Side-chain substitutions in a nanobody designed against CB076

A glutamate on a helix of the CB076 protein from Clupeocephala marks the site examined here. It belongs to a largely acidic surface, where the starting nanobody meets it with arginine, threonine and tryptophan. All structures and binding effects described here come from computational prediction, not from measurement.

Target sequence: MCDQAVLTVRLVRSFEHRNFKPVVYKDVNLDQTVDEFITFVKRDVSTRAGLPPPFKKYEYDTMKIIHQAHGAKTNELVMSLEDDEKLILRDDCRLTACGVANETELAFFKMADYEKFKANPQTEWW

Starting nanobody: EVQLVESGGGLVQAGGSLRLSCVASGITFSLSRQAWYRQPPGNERDWVATIYFRRRFYADSVKGRFTVSRDNAKNTLYLQMNSLEPEDTATYYCWDAANDIWGQGTLVTVSS

Here is the predicted structure of the unmutated complex.
């Protein structure tokens, strides 16, 4: 069964400076693999009108599910710096099998940036 | 009973190579994420490399010189370090994400 979903992909250029921009994708097939979806998003982003050039050429490689914190004080979605094993998508996993559903928001970033950010002993939620 | 034990550290001349090992006991490495970190003397702990499923990620300072790998049959994580520089001197730690556990570290000293 082919699922048609709406997903928001938050392109993250910097965790430290909270530098990100969302892109919305409609009619996403949730039966595709994470690797296929990453490839699609990277291709789309590289040519996407309205996206600043630094976001187009950044080498995103990893997706993690974002959950909006209940009772959040801001409009920003909160990505836990915990639960990586549950929330970071595996390359060969189907989107549905990784917990991606309609209206899911995903952070899309460089793992190197995330790991460097998390190495800070004063790490907070992001 | 759950432990990660690093080994393979030592004194090596600049330009040399060294391979670190991290053997897990009480758990089995899986398709989850493992990483190497290092703490230079008197400095904060830095991320070095991560292996996640079939993908490998590296800090810019070690990219092209270090290779992380995993042998699931031996329940062992490796860090191959080539073209070592004095700046690579540090205590190296193994970390398993699934269990959030660290090894006790192995010291690498690179002499000029």
């Amino acid at each position: 069964m082919c699922d048609q979903a709406v997903l928001t992909v938050r392109l993250v250029r910097s965790f430290e400076h909270r530098n990100f921009k969302p892109v919305v994708y409609k009619d996403v097939n949730l039966d595709q693999t994470v690797d296929e979806f990453i490839t699609f998003v990277k291709r789309d982003v590289s040519t996407r009108a309205g996206l600043p050039p630094p976001f187009k050429k950044y080498e995103y490689d990893t997706m993690k599910i974002i959950h909006q914190a209940h009772g959040a004080k801001t409009n920003e979605l909160v990505m836990s710096l915990e639960d990586d094993e549950k929330l970071i998508l595996r390359d060969d996993c189907r989107l549905t099998a990784c917990g991606v559903a309609n209206e899911t928001e995903l952070a899309f970033f460089k793992m190197a940036d995330y790991e460097k950010f998390k190495a800070n002993p004063q790490t907070e939620w992001w | 009973e759950v432990q990660l034990v690093e080994s393979g550290g030592g004194l090596v001349q600049a330009g040399g190579s060294l391979r670190l090992s991290c053997v897990a006991s009480g758990i089995t490495f899986s398709l989850s994420r493992q990483a190497w970190y290092r703490q230079p003397p008197g400095n904060e702990r830095d991320w070095v490399a991560t292996i996640y499923f079939r993908r490998r990620f590296y800090a810019d300072s070690v990219k092209g010189r270090f290779t992380v790998s995993r042998d699931n049959a031996k329940n062992t994580l490796y860090l191959q370090m080539n073209s070592l520089e004095p700046e690579d001197t540090a205590t190296y730690y193994c970390w398993d994400a699934a269990n959030d556990i660290w090894g006790q570290g192995t010291l690498v000293t690179v002499s000029s």

Residues are numbered sequentially along each chain, not by an antibody scheme. Initially, binder Arg33 in CDR1 forms salt bridges with that glutamate, Glu115, and with target Asp84 and Glu85. Framework Trp47 rests on target Ala112 and Glu115, CDR2 covers target Asp61, Met111 and the loop from Ile88 to Asp92, and CDR3 reaches Glu85. Each variant is built on and compared with the template, the best design up to that point.

(1) R56S is predicted to be neutral, and the starting design remains the template. Neither arginine nor serine at this CDR2 position holds a steady target contact, which may explain why the charge is dispensable. Binder Tyr37 newly meets target Ala119, without evident benefit.

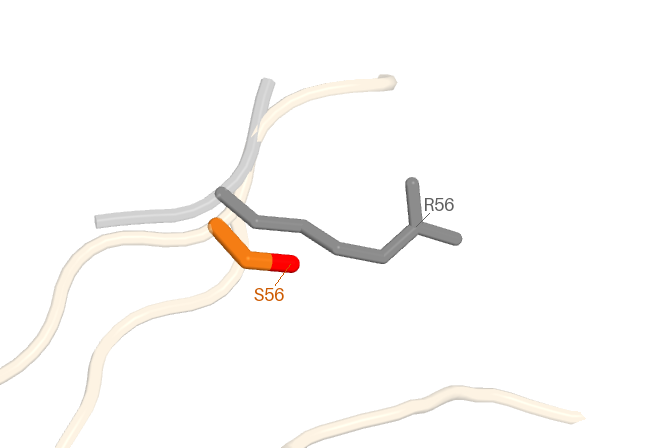
R56S is shown with no target residue near enough to draw; close-ups colour the old side chain gray, the new one orange and target residues blue. Throughout, dashed lines are the polar contacts of just the one model drawn; the text counts only contacts that most of the models share.

(2) L31F+Y52F+R55P+F57T gives a large predicted loss, and the variant cannot be placed reliably on the target. In the template, Tyr52 and Arg55 hydrogen-bond to the backbones of target Ile88 and Asp61, respectively, Phe57 lies against Asp61 and Met111, and Leu31 grazes Arg90. The substitutions remove hydrogen-bonding groups and a ring, and proline may distort CDR2, but their separate effects are unresolved.

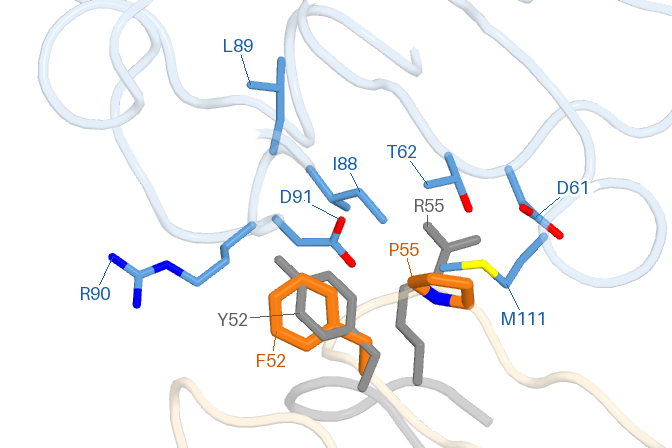
Y52F and R55P are shown with target Asp61, Ile88, Arg90 and Asp91.

(3) R33P+Y58H is predicted to bind far worse. Proline removes the positive charge that binder Arg33 offers to target Asp84, Glu85 and Glu115, whereas binder Tyr58 only brushes target Ala112. No dependable complex emerges. The lost salt bridges are the likelier cause, although this pair alone cannot establish that.

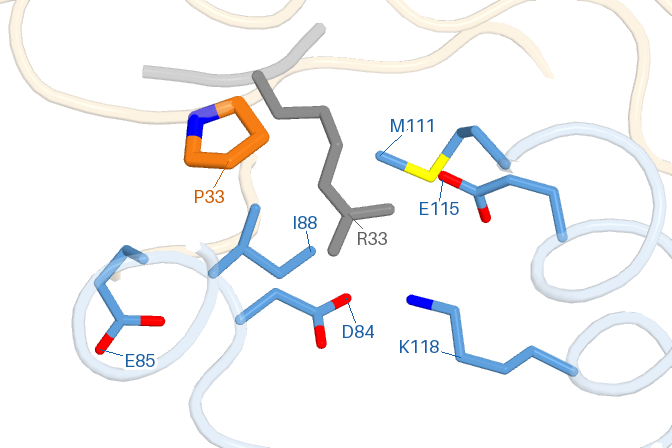
R33P is shown among target Asp84, Glu85, Glu115 and Lys118.

(4) F57L is predicted to weaken binding, leaving the binding geometry uncertain. The template's Phe57, in CDR2, lies against target Asp61 and Met111. Leucine is also hydrophobic but is smaller and branched, so this patch appears to need the broad, flat surface of a ring.

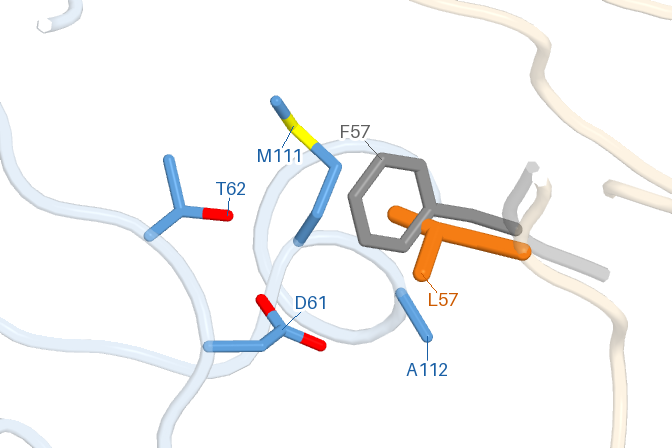
F57L appears beside target Asp61, Thr62, Met111 and Ala112.

(5) R33P alone is predicted to be strongly deleterious, again with no reliable bound arrangement. The substitution therefore suffices for a large loss without Y58H. Removing the salt bridges to target Asp84, Glu85 and Glu115 is a plausible reason, although proline could also strain the CDR1 backbone.

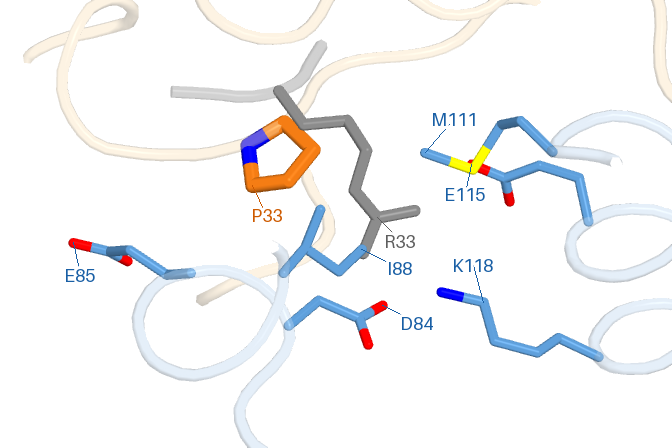
R33P is drawn with target Asp84, Glu85, Ile88 and Glu115.

(6) T50V+F53H+A97G+A98F produces a predicted loss. In the template, Thr50 hydrogen-bonds to target Glu115 and Phe53 rests on target Asp92, while in CDR3 Ala97 contacts target Glu85 and Ala98 just reaches it. The variant's placement is too uncertain to define new contacts, and no single substitution can be blamed.

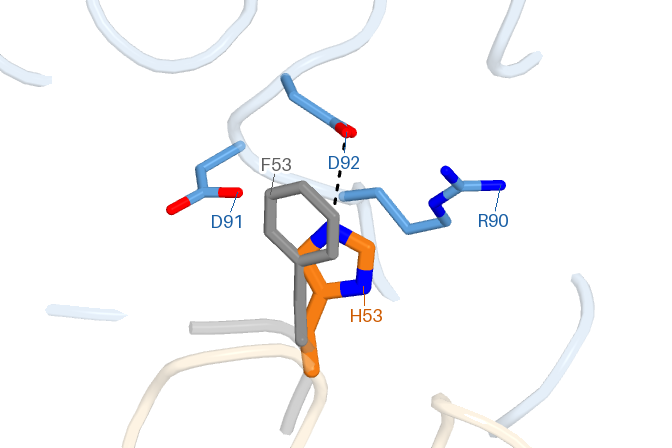
F53H is shown near target Arg90, Asp91 and Asp92.

(7) F53I+R55Q is predicted to bind much more weakly. The binder gives up the ring lying on target Asp92 and the arginine that contacts target Asp91 and bonds to the Asp61 backbone. Shorter, uncharged glutamine may suit these acidic surroundings poorly, but no trustworthy complex is available, and isoleucine may also contribute.

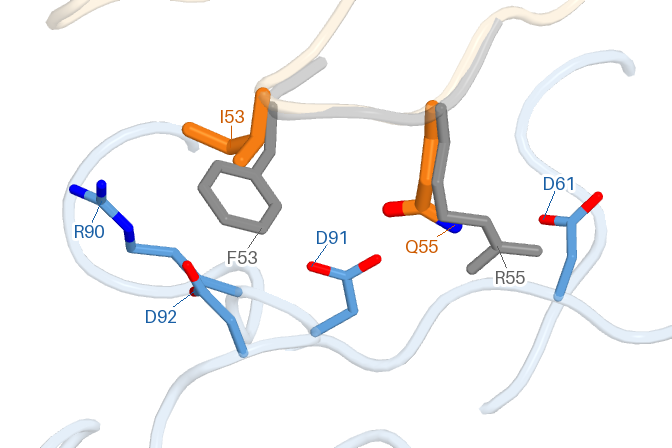
F53I and R55Q appear with target Asp61, Arg90, Asp91 and Asp92.

(8) L31H+R33Q brings a large predicted loss, with no well-defined binding mode. Binder Leu31 makes only marginal contact with target Arg90, so suspicion falls on the loss of Arg33. Glutamine lacks proline's backbone constraints yet cannot form salt bridges, which suggests that charge matters here, though L31H is not tested separately.

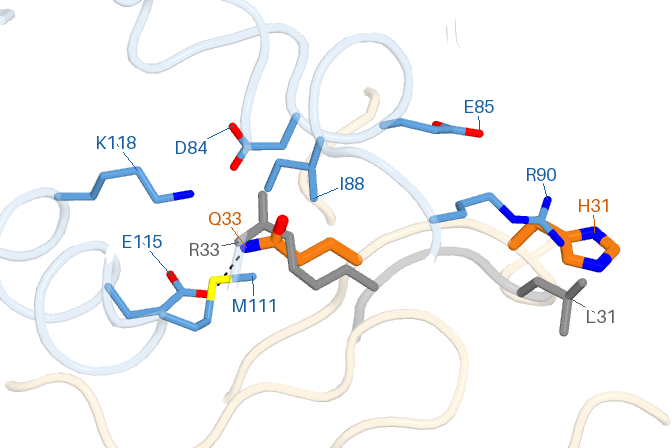
L31H and R33Q are shown with target Asp84, Glu85, Arg90 and Glu115.

(9) T50V by itself is predicted to bind worse, and its position on the target is unresolved. Valine resembles threonine in shape but lacks the hydroxyl that bonds to target Glu115. In this template, a nonpolar group beside that carboxylate is probably unfavorable.

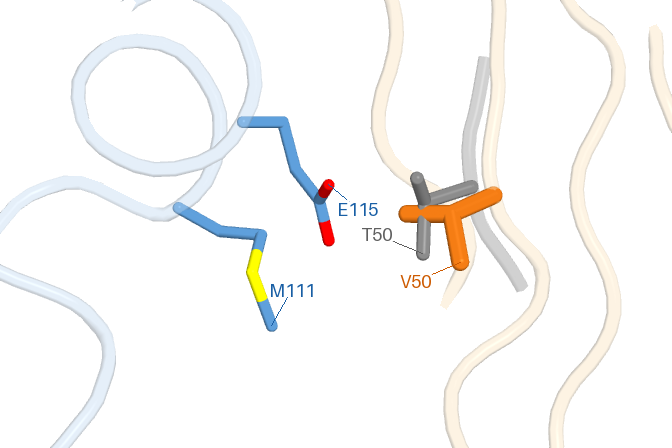
T50V is drawn beside target Met111 and Glu115.

(10) S30G+L31N+A97G+A98P yields a predicted gain and becomes the template. In CDR3, Pro98 now sits against target Glu85, while Gly97 keeps only a slight contact with it. In CDR1, position 30 still has no steady partner, and Asn31 loses leucine's faint contact with target Arg90. The glycine-proline pair may favor a suitable loop shape, but these small contact changes do not clearly explain the gain.

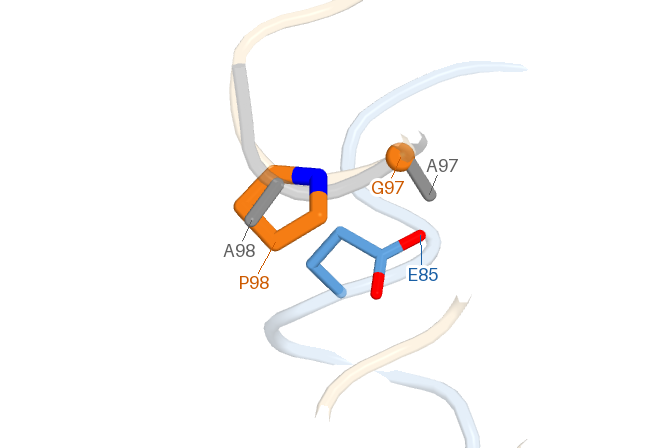
A97G and A98P are shown next to target Glu85.

(11) Q34R+F53G is predicted to strengthen binding, and both substitutions are carried forward. Binder position 34 has no steady target contact before or after. Phe53, which in this template leans on target Arg90, gives way to a glycine that only skims Arg90 and Asp91. Binder Asn31 now lies against Arg90 and hydrogen-bonds to target Asp92, and binder Trp47 reaches target Met111. Meanwhile, the binder loses the Thr50 bond to Glu115 and the packing of Arg33 against Asp84 and Pro98 against Glu85. Removing the ring may let CDR1 approach the target loop, although Arg34 could contribute indirectly.

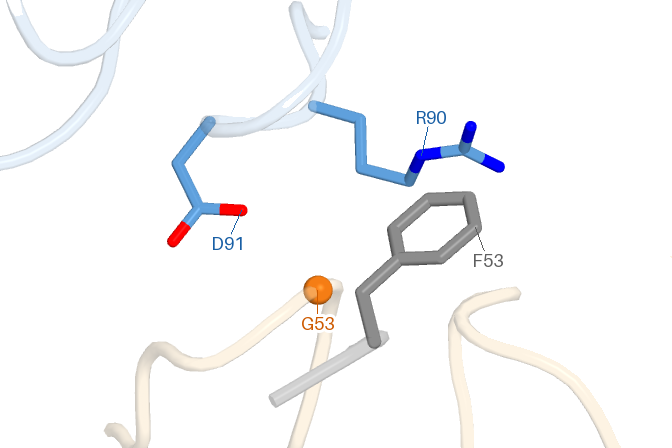
F53G appears beside target Arg90 and Asp91.

(12) G53L is predicted to be deleterious, so glycine stays. Leucine, like glycine, makes little contact with target Arg90 and Asp91, but binder Asn31 loses its hold on target Arg90 and Asp92. Binder Arg33 shifts its packing from Glu85 to Asp84, and Thr50 regains its bond to Glu115 without offsetting the loss. This supports the inference that bulk at position 53 interferes with Asn31.

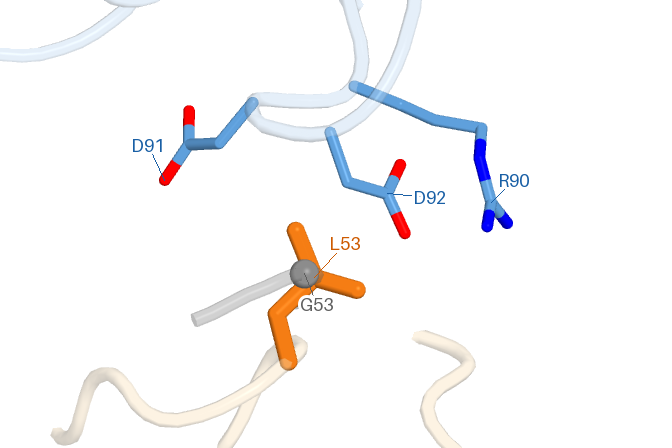
G53L is shown with target Arg90, Asp91 and Asp92.

(13) With F57Y, the nanobody is predicted to bind more tightly, and this variant becomes the template. Tyrosine preserves the ring's contacts with target Asp61 and Met111, while binder Arg55 loses its bond to the Asp61 backbone. The added hydroxyl may suit this partly polar patch, but it forms no modelled hydrogen bond to the target, and the contacts leave the gain unexplained.

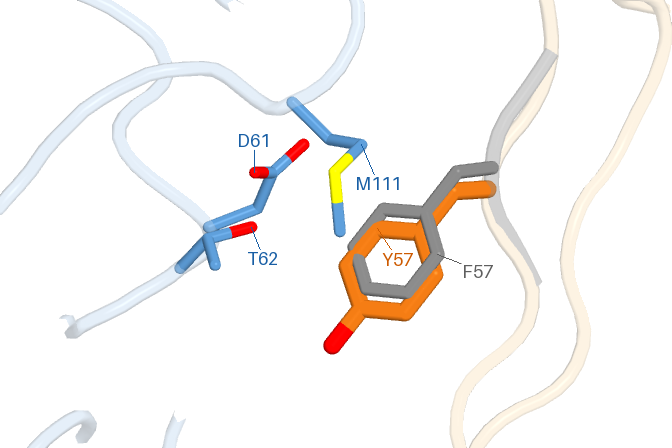
F57Y is drawn with target Asp61, Thr62 and Met111.

(14) R33H+G53N is predicted to weaken binding greatly. The nanobody shifts, and His33 contacts target Asp84 and hydrogen-bonds to Glu115 and, through its own backbone, to Glu85, but the salt bridges disappear. Binder Asn53 settles on target Arg90, while Asn31 loses Arg90 and Asp92 and Trp47 loses Met111. Added contacts from binder Tyr37 to Ala119 and Thr50 to Glu115 do not compensate. Mostly neutral histidine probably matches the acidic cluster poorly, and the side chain at 53 may add to the cost.

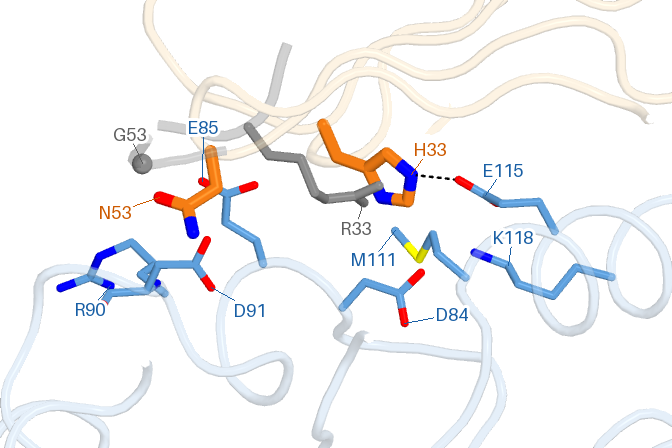
R33H and G53N appear with target Asp84, Glu85, Arg90 and Glu115.

(15) G53D+R54G+Y57L+G97N results in a large predicted loss and no credible model of the complex. In the template, Arg54 forms a salt bridge and a backbone hydrogen bond with target Asp91. Removing its charge while adding aspartate near target Asp91 and Asp92 could create repulsion. The variant also lacks the ring at 57 and enlarges a glycine near target Glu85, so several causes are possible.

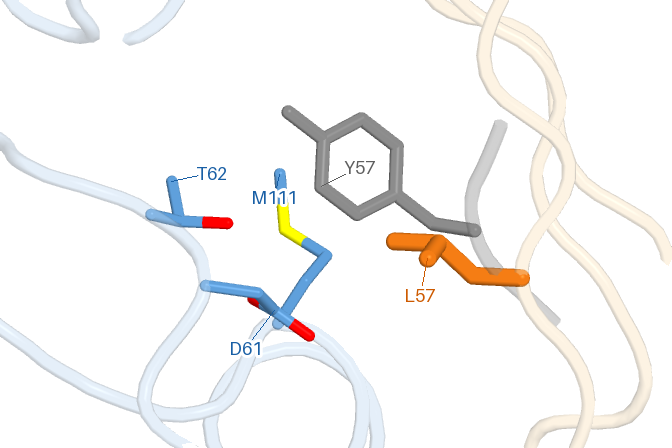
Y57L is shown beside target Asp61, Thr62 and Met111.

(16) R54I+R55K is predicted to bind far more weakly, and the template is retained. Ile54 scarcely reaches target Asp91, losing both the salt bridge and the backbone hydrogen bond. Lys55 keeps the salt bridge that Arg55 now makes with target Asp35, and its contact with Asp91, but no longer meets Ile38. Binder Trp47 also loses target Met111. The contacts point mainly to position 54, although neither substitution is isolated.

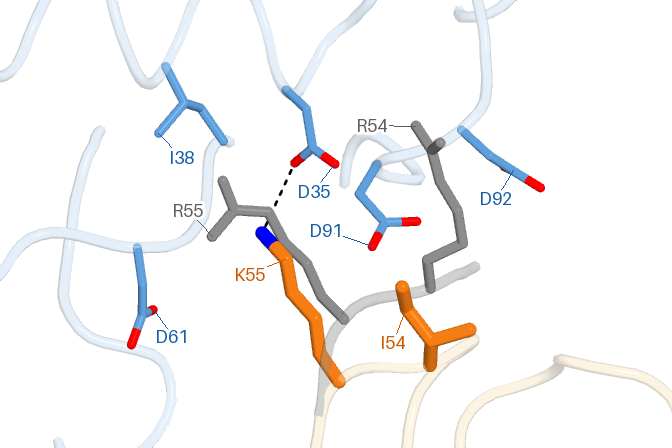
R54I and R55K are drawn with target Asp35, Ile38, Asp61 and Asp91.

The best design overall is variant 13, which carries S30G+L31N+Q34R+F53G+F57Y+A97G+A98P. It is predicted to bind far better than the starting nanobody, with moderate confidence in the modelled interface.

Final nanobody: EVQLVESGGGLVQAGGSLRLSCVASGITFGNSRRAWYRQPPGNERDWVATIYGRRRYYADSVKGRFTVSRDNAKNTLYLQMNSLEPEDTATYYCWDGPNDIWGQGTLVTVSS

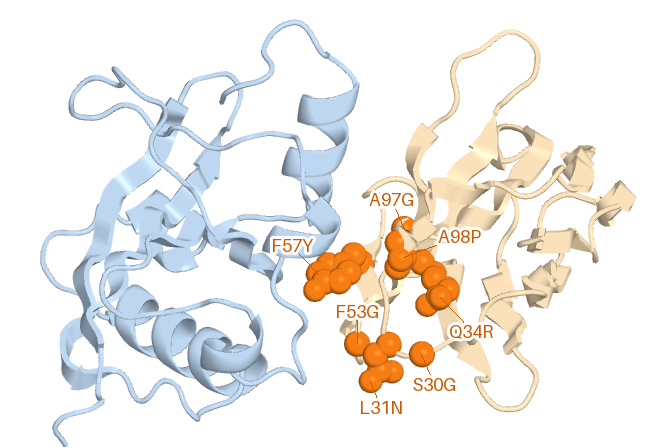
The final complex shows the target in pale blue and the binder in pale orange, with side chains that differ from the start as orange spheres.

The predictions favor a binder that meets this target's acidic groups with well-placed arginines: Arg33 for target Asp84, Glu85 and Glu115, Arg54 for Asp91, and Arg55 for Asp35. Placement seems to matter more than net charge, since binder Arg56 can be replaced without predicted cost. Aromatic residues supply much of the packing, with binder Trp47 on target Met111, Ala112 and Glu115, Tyr52 along Ile88 to Arg90, and a ring at 57, preferably tyrosine, on Asp61 and Met111. Glycine at binder position 53 appears to let Asn31 engage target Arg90 and Asp92, while Gly30, Arg34, Gly97 and Pro98 have support only in combinations.

The predictions disfavor replacing Arg33 with a neutral residue, exchanging the ring at 57 for leucine, and restoring bulk at 53. Valine at 50 is unfavorable in the starting design, and every combination that removes Arg54 or Arg55 gives a large predicted loss.